# Designing a minibinder against a 10 kDa chaperonin

A surface that mixes hydrocarbon with polar and charged groups sets a binder two tasks: covering the nonpolar patches, and replacing the hydrogen bonds that polar groups lose when water is displaced. This site, on the 10 kDa chaperonin from Hyphomicrobiales, posed that problem across a helix and the neighbouring strands and loops.

Target sequence: MPSLAEVHQAQMRRAIEKTGEVLTLRRVVPNAPPIEKQVRGRVMGYAPDELAAGISIGERKVILPADEVEASGFPTPLRKGTDRIVVRGTHLTIVEVDDSTRRIGGELVAYEIRASGA

Starting minibinder, 89 residues: MIVFEKKVPFVSDGKKYEFVLEIDKDIKAAILDLVNKKGEILAFFVYSIKTGEYSISLLTSDKKLIKLFMNAIKEHMKIINPWEDYVLN

Here is the predicted structure of the unmutated complex.
Amino acid sequence: MPSLAEVHQAQMRRAIEKTGEVLTLRRVVPNAPPIEKQVRGRVMGYAPDELAAGISIGERKVILPADEVEASGFPTPLRKGTDRIVVRGTHLTIVEVDDSTRRIGGELVAYEIRASGA
Amino acid sequence: MIVFEKKVPFVSDGKKYEFVLEIDKDIKAAILDLVNKKGEILAFFVYSIKTGEYSISLLTSDKKLIKLFMNAIKEHMKIINPWEDYVLN
């Protein structure tokens, strides 16, 4: 019998299959090719009141299922400022990583990421 | 095994949506989805009948839809509660 976290994770996968898109996580490694891994996640804009709080209109909220990131092999923790998410060919810089809020019973079910162009 | 399913269509800002409730005896949980016309899940609610714990995931920034979804959770708990004894046995 699955836990609440397991049921939630399964439903998140189902939701991302229908509403998500393939994204590339990218990390520059000195003197080596960059680490690039593909993950399926959901990209969306910010609400108007979030924009009023200092988030720019070009920024994106990205939801990455934690099991997708783990299965991809991309190194964690994600590094703000240097890691990028490539969305439909556009490189966005990770400016905030929330790996605390989307937890159930201490188990991380998804990352919530603020990403910025240029 | 899904033992109960209910779909409730509605319109918001001229667009069609659905609340989809499923109650599953095997996993002892109820799941309420907010779904658009394309079949995309924009929010979901998972309720563990075994423990009484729940979780909510929002996959949209649309505040009107979020408010409608939060109200729908309250209304659908009235449907879920009578199923609890059957699901637990």

All structures and effects on binding described here were computed, and none was measured.

In the starting model, binder Ile31, Phe44 and Val46 lay against the target's N-terminal helix, while binder Leu59 met target Met12, Arg42 and Ile63. Each mutant was built on the best design so far, called the current lead, and compared with it. Mutations always refer to the binder.

## Glu40Asp/Leu58Val/Thr60Ser

In the Glu40Asp/Leu58Val/Thr60Ser mutant, predicted recognition of the target was about equal to that of the starting design, which remained the lead. Asp40 still rested on target Thr19, Val58 kept the backbone hydrogen bond to target Arg102, and position 60 stayed peripheral. Shortening these side chains apparently removed little of value.

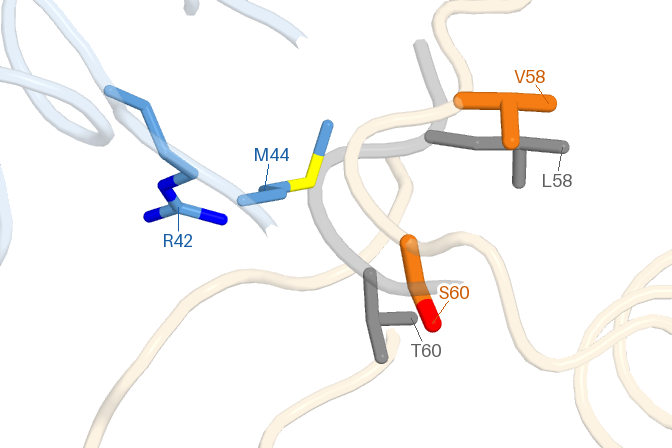
Leu58Val/Thr60Ser near target Arg42 and Met44, with old side chains gray, new ones orange and target residues blue. Only one of the repeated predictions is pictured each time, with dashes for its possible hydrogen bonds; a bond that most other predictions lack is treated as absent in the text.

## Lys50Leu

When Lys50Leu was introduced, predicted binding held steady, and the lead was unchanged. Both side chains lay against target Met1, suggesting that this loop contact did not need a charge.

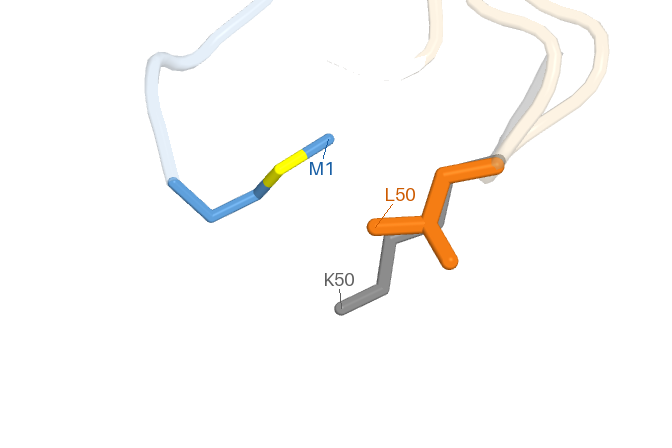
Lys50Leu beside target Met1.

## Leu59Thr

Leu59Thr was predicted to be severely detrimental to binding and was discarded. From its loop, the leucine had nestled against target Met12, Arg42 and Ile63, with a backbone hydrogen bond to Arg42. The mutant could not be placed reliably on the target. Threonine is shorter, branched close to the backbone and partly polar, so it probably could not reproduce leucine's fit.

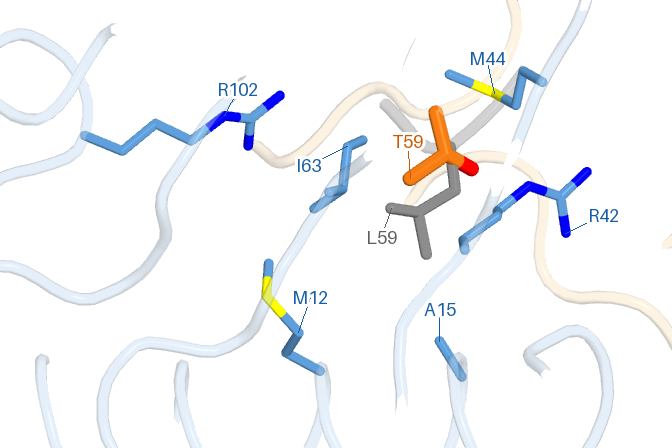
Leu59Thr among target Met12, Arg42, Met44 and Ile63.

## Ala29Tyr/Glu40Thr/Ser55Leu

With Ala29Tyr/Glu40Thr/Ser55Leu applied, modelled binding was reduced, and the set was dropped. In strand 3, where alanine had made no lasting contact, Tyr29 reached target Pro2, Leu4 and Val7 and hydrogen-bonded to the target backbone. Thr40 stayed on target Thr19. In strand 5, Leu55 gained contact with target Leu4 but gave up serine's hydrogen bond to target His8. Covering a histidine without a polar partner may have been costly, although no mutation was isolated.

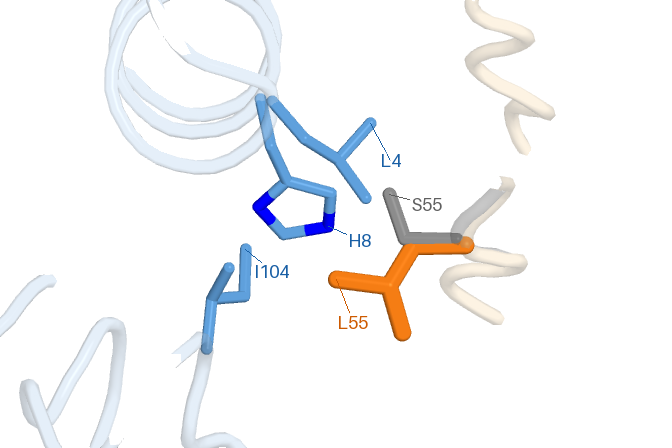
Ser55Leu with target Leu4, His8 and Ile104.

## Leu42Ile

In the Leu42Ile mutant, computed recognition roughly matched that of the current lead, which stayed in place. Either isomer at this strand 4 position only grazed target Arg42, so there was presumably little to gain or lose.

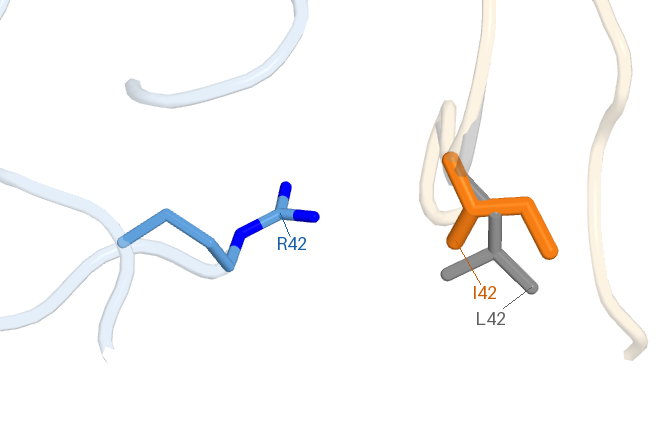
Leu42Ile near target Arg42.

## Ile31Thr

When Ile31Thr was introduced, binding was predicted to hold steady, and the mutation was not adopted. Threonine preserved the contact from strand 3 to target Gln11, whose polar side chain evidently did not require a wholly nonpolar neighbour. A salt bridge also appeared between binder Glu22 and target Arg14, without net benefit.

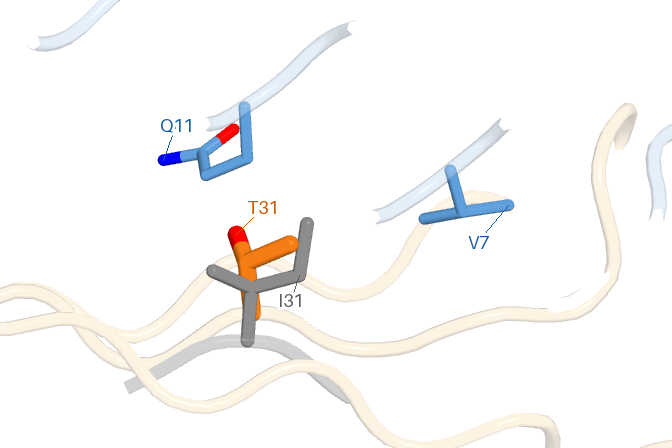
Ile31Thr with target Val7 and Gln11.

## Phe44Tyr

Phe44Tyr was computed to be detrimental to binding and was rejected. The phenylalanine in strand 4 had lain along target His8, Gln11, Met12 and Ala15. Tyrosine lost the Ala15 contact but added hydrogen bonds to His8 and to the backbone of His8 and Met12. Helical backbone groups are usually already paired, so these bonds may not have repaid the cost of dehydrating and accommodating the hydroxyl.

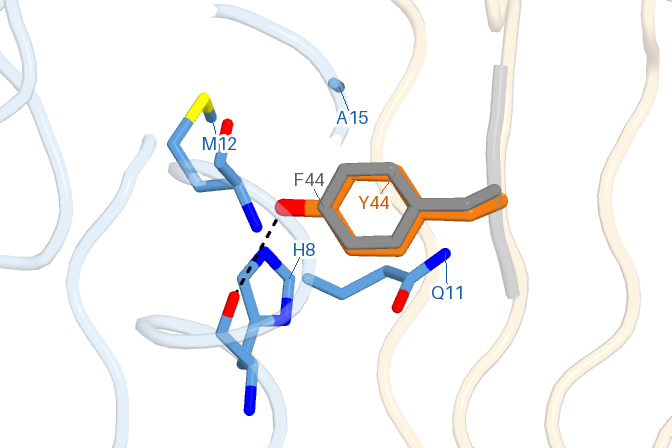
Phe44Tyr against target His8, Gln11, Met12 and Ala15.

## Leu58Trp/Leu59Asp

With Leu58Trp/Leu59Asp applied, predicted binding was greatly reduced, and neither mutation was kept. Asp59 formed a salt bridge with target Arg42 but left target Met12 and Ile63. The backbone hydrogen bond of binder position 58 moved from target Arg102 to Arg42, and binder Ser57 also lost its bond to Arg102. The ion pair seemed a poor exchange for nonpolar packing, though the tryptophan may have shared the blame.

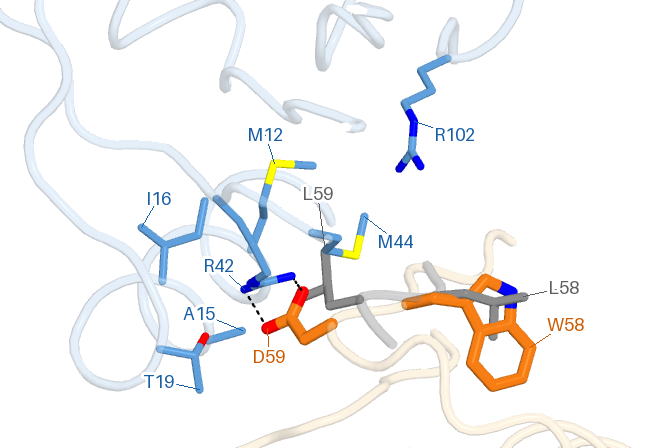
Leu58Trp/Leu59Asp with target Met12, Arg42, Met44 and Arg102.

## Ile27Ala/Phe44Trp/Glu53Gln

In the Ile27Ala/Phe44Trp/Glu53Gln mutant, predicted recognition was far poorer than in the current lead, which was retained. Ile27 had touched target Pro2 and Val7, Phe44 had covered the target helix, and Glu53 had only brushed target Leu4. No dependable arrangement of the new complex emerged. An oversized ring at 44 and lost packing at 27 were both plausible causes.

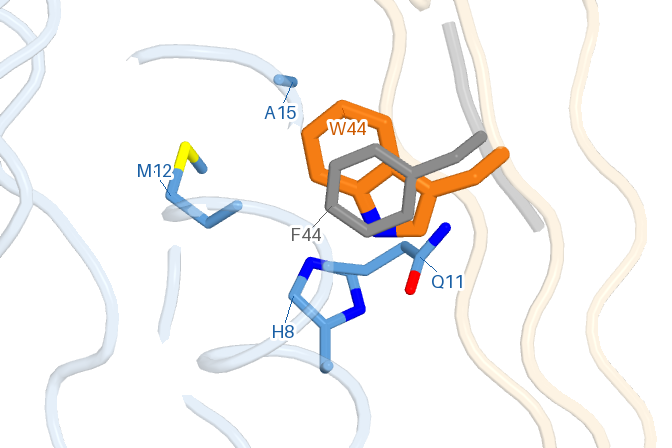
Phe44Trp with target His8, Gln11, Met12 and Ala15.

## Ala29Leu/Ile31Leu

When Ala29Leu/Ile31Leu was introduced, modelled binding declined, and the pair was set aside. Along strand 3, Leu29 gained contact with target Val7 and Leu31 remained on target Gln11, while binder Ile27 lost its own contact with Val7. One nonpolar contact thus replaced another, which did not clearly explain the decline.

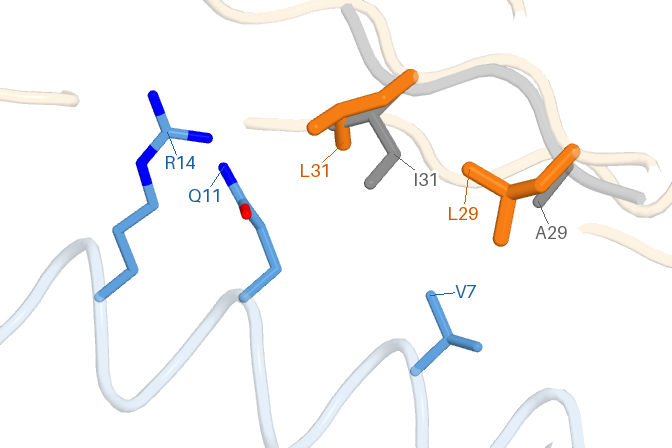
Ala29Leu/Ile31Leu near target Val7, Gln11 and Arg14.

## Glu40Arg/Tyr54Trp

Glu40Arg/Tyr54Trp was predicted to be beneficial for binding, and this mutant became the current lead. Arg40 kept the loop's contact with target Thr19, added a hydrogen bond to its backbone, and lay against target Arg42 despite their like charges. Trp54, like the tyrosine before it, scarcely reached target Leu4. Arginine's long reach offered the more visible explanation, but neither mutation was tested alone.

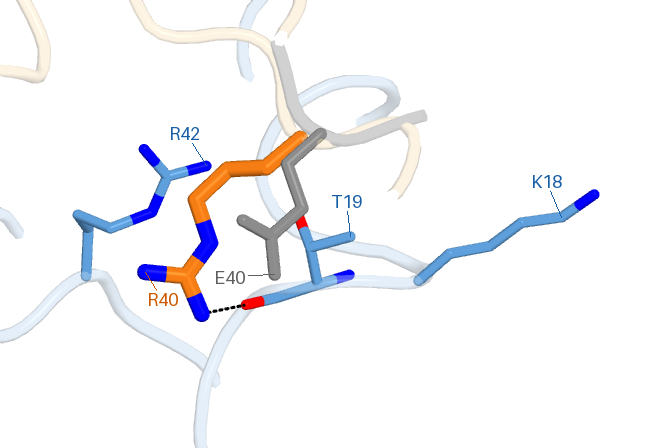
Glu40Arg with target Lys18, Thr19 and Arg42.

## Glu53Lys/Leu59Gln

With Glu53Lys/Leu59Gln applied, computed binding was sharply reduced, and the pair was discarded. The model gave no trustworthy placement of the binder. Glu53 had been marginal to the interface, whereas Leu59 had covered target Met12 and Ile63. Given the earlier Leu59Thr result, putting a polar amide against that nonpolar patch was the likelier cause.

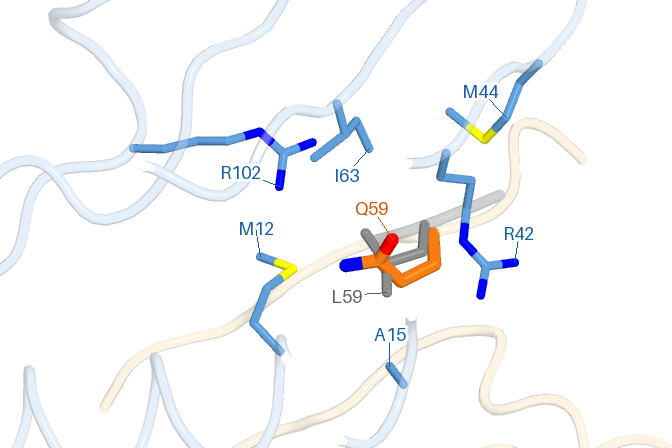
Leu59Gln among target Met12, Arg42, Met44 and Ile63.

## Leu59Phe/Ser61Phe

In the Leu59Phe/Ser61Phe mutant, modelled recognition was much poorer, and the current lead stood. Phe59 contacted target Ala15 and Arg42 as well as Met12 and Ile63. Phe61 spread over target Tyr46, Ala47 and Pro48 but lost serine's hydrogen bond to the backbone of target Gly45. More nonpolar contact was therefore not enough: the ring at 59 may have fitted badly, the lost bond may have mattered, or both.

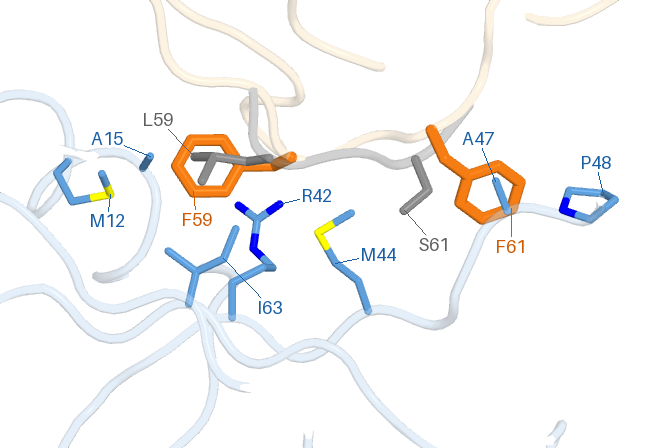
Leu59Phe/Ser61Phe with target Met12, Arg42, Ala47, Pro48 and Ile63.

## Ser48Ile/Leu58Phe

When Ser48Ile/Leu58Phe was introduced, predicted binding stayed about level, and neither mutation was carried forward. Ile48 in strand 4 settled against target Leu4 and Val7, where serine had made little contact, and Phe58 retained the backbone bond to target Arg102. Contacts lost elsewhere, from binder Lys50 to target Met1 and from binder Ser55 to target Ile104, may have offset the gains.

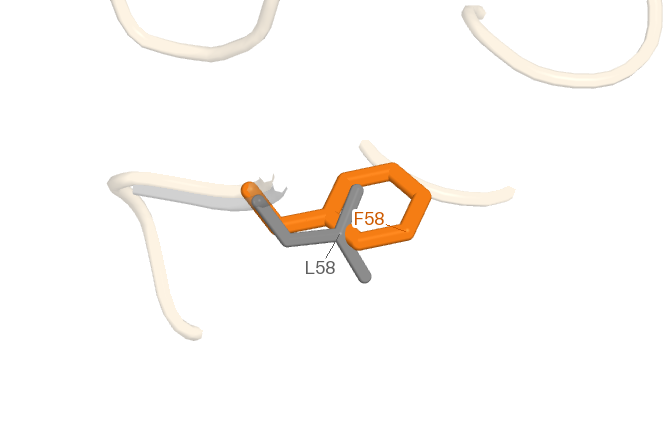
Leu58Phe, with no target residue near enough to be drawn.

## Ala29Tyr/Ser61Asn/Lys63Arg

Ala29Tyr/Ser61Asn/Lys63Arg was computed to be beneficial for binding, and all three mutations entered the lead. Alanine had barely reached target Val7, but Tyr29 lay against target Pro2, Leu4 and Val7 and hydrogen-bonded to the backbone of Pro2, Ser3 and Leu4. Asn61 preserved the bond to target Gly45. In helix 1, Arg63 turned a glancing contact with target Asp49 into a salt bridge.

The credit could not be divided. However, Tyr29 had made similar contacts in Ala29Tyr/Glu40Thr/Ser55Leu, which suggested that its companions caused that earlier decline.

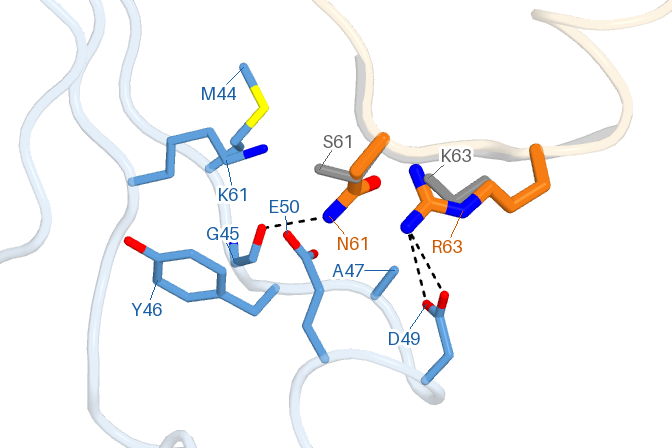
Ser61Asn/Lys63Arg near target Gly45, Ala47, Asp49 and Glu50.

## Ile27Thr/Ile31Leu/Asn61Pro

With Ile27Thr/Ile31Leu/Asn61Pro applied, binding was expected to be maintained, and the lead did not change. Thr27 still touched target Pro2, while Leu31 drew back from target Gln11. Pro61 traded the hydrogen bond to target Gly45 for packing against target Met44 and Ala47, perhaps a roughly even exchange.

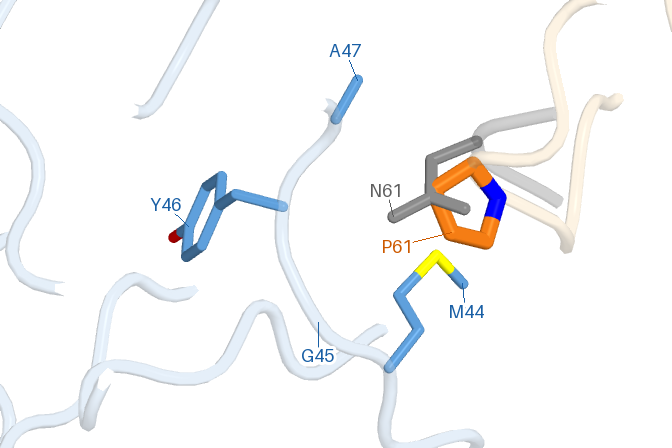
Asn61Pro beside target Met44, Gly45, Tyr46 and Ala47.

## Glu22Lys

In the Glu22Lys mutant, predicted recognition was about equal to that of the current lead, so glutamate stayed. Reversing this charge in strand 2 removed the salt bridge to target Arg14 and left no stable contact. The bridge probably contributed little, as is common for ion pairs that compete with water.

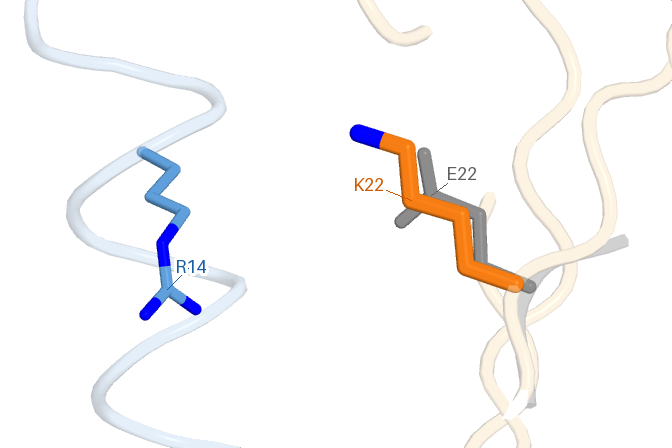
Glu22Lys near target Arg14.

## Leu58Pro

When Leu58Pro was introduced, predicted binding improved, and the mutant became the lead. The backbone hydrogen bond from strand 5 to target Arg102 survived, presumably through the carbonyl, since proline has no amide hydrogen. Further along, binder Arg63 gained contact with target Ala47 and a salt bridge to target Glu50. Proline restricts backbone rotation and may have held this segment in a favorable shape.

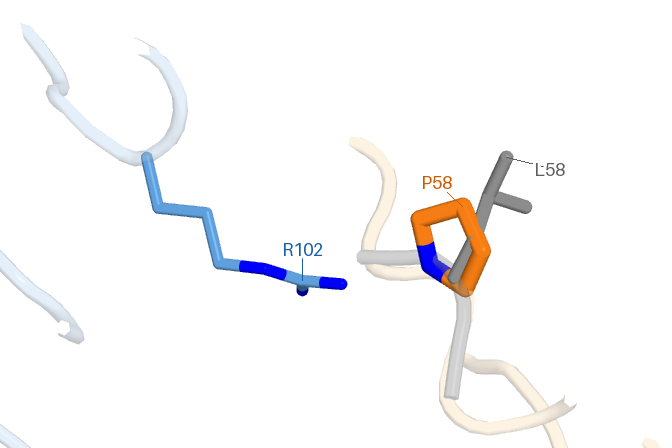
Leu58Pro with target Arg102.

## The final design

The best design combined Ala29Tyr/Glu40Arg/Tyr54Trp/Leu58Pro/Ser61Asn/Lys63Arg. It was predicted to bind far better than the start, and its interface was modelled with confidence.

Final sequence: MIVFEKKVPFVSDGKKYEFVLEIDKDIKYAILDLVNKKGRILAFFVYSIKTGEWSISPLTNDRKLIKLFMNAIKEHMKIINPWEDYVLN

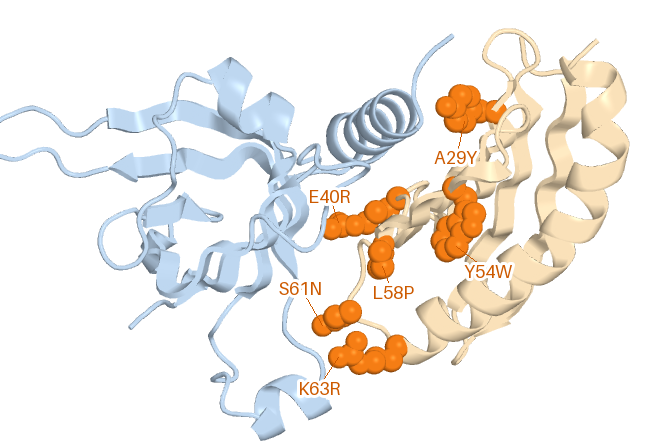
The final complex, with the target pale blue, the binder pale orange and side chains that differ from the start as orange spheres.

## What this target wants from a binder

The predictions favored a closely fitted nonpolar centre, with binder Leu59 on target Met12 and Ile63, and binder Phe44 along target His8, Gln11 and Met12. Around it, they favored designs that kept hydrogen bonds from binder Ser55 to target His8, and from binder Ser57 and the backbone at 58 to target Arg102. Proline at 58 gave the only gain traced to a single mutation.

At the edges, the favored combinations placed a tyrosine at binder position 29 against the target's N-terminus, an arginine at 40 by target Thr19, and an arginine at 63 facing target Asp49 and Glu50. Trp54 and Asn61 came with these, and their own value remained unknown. Binder positions 22, 31, 42 and 50 each tolerated a single substitution.

The predictions argued against threonine at binder position 59 and tyrosine at 44. Less directly, the combined mutants warned against other polar, charged or aromatic residues at 59, tryptophan at 44 and leucine at 55. At the centre of this site, an added hydrogen bond or salt bridge appeared to be no substitute for a nonpolar side chain of suitable shape.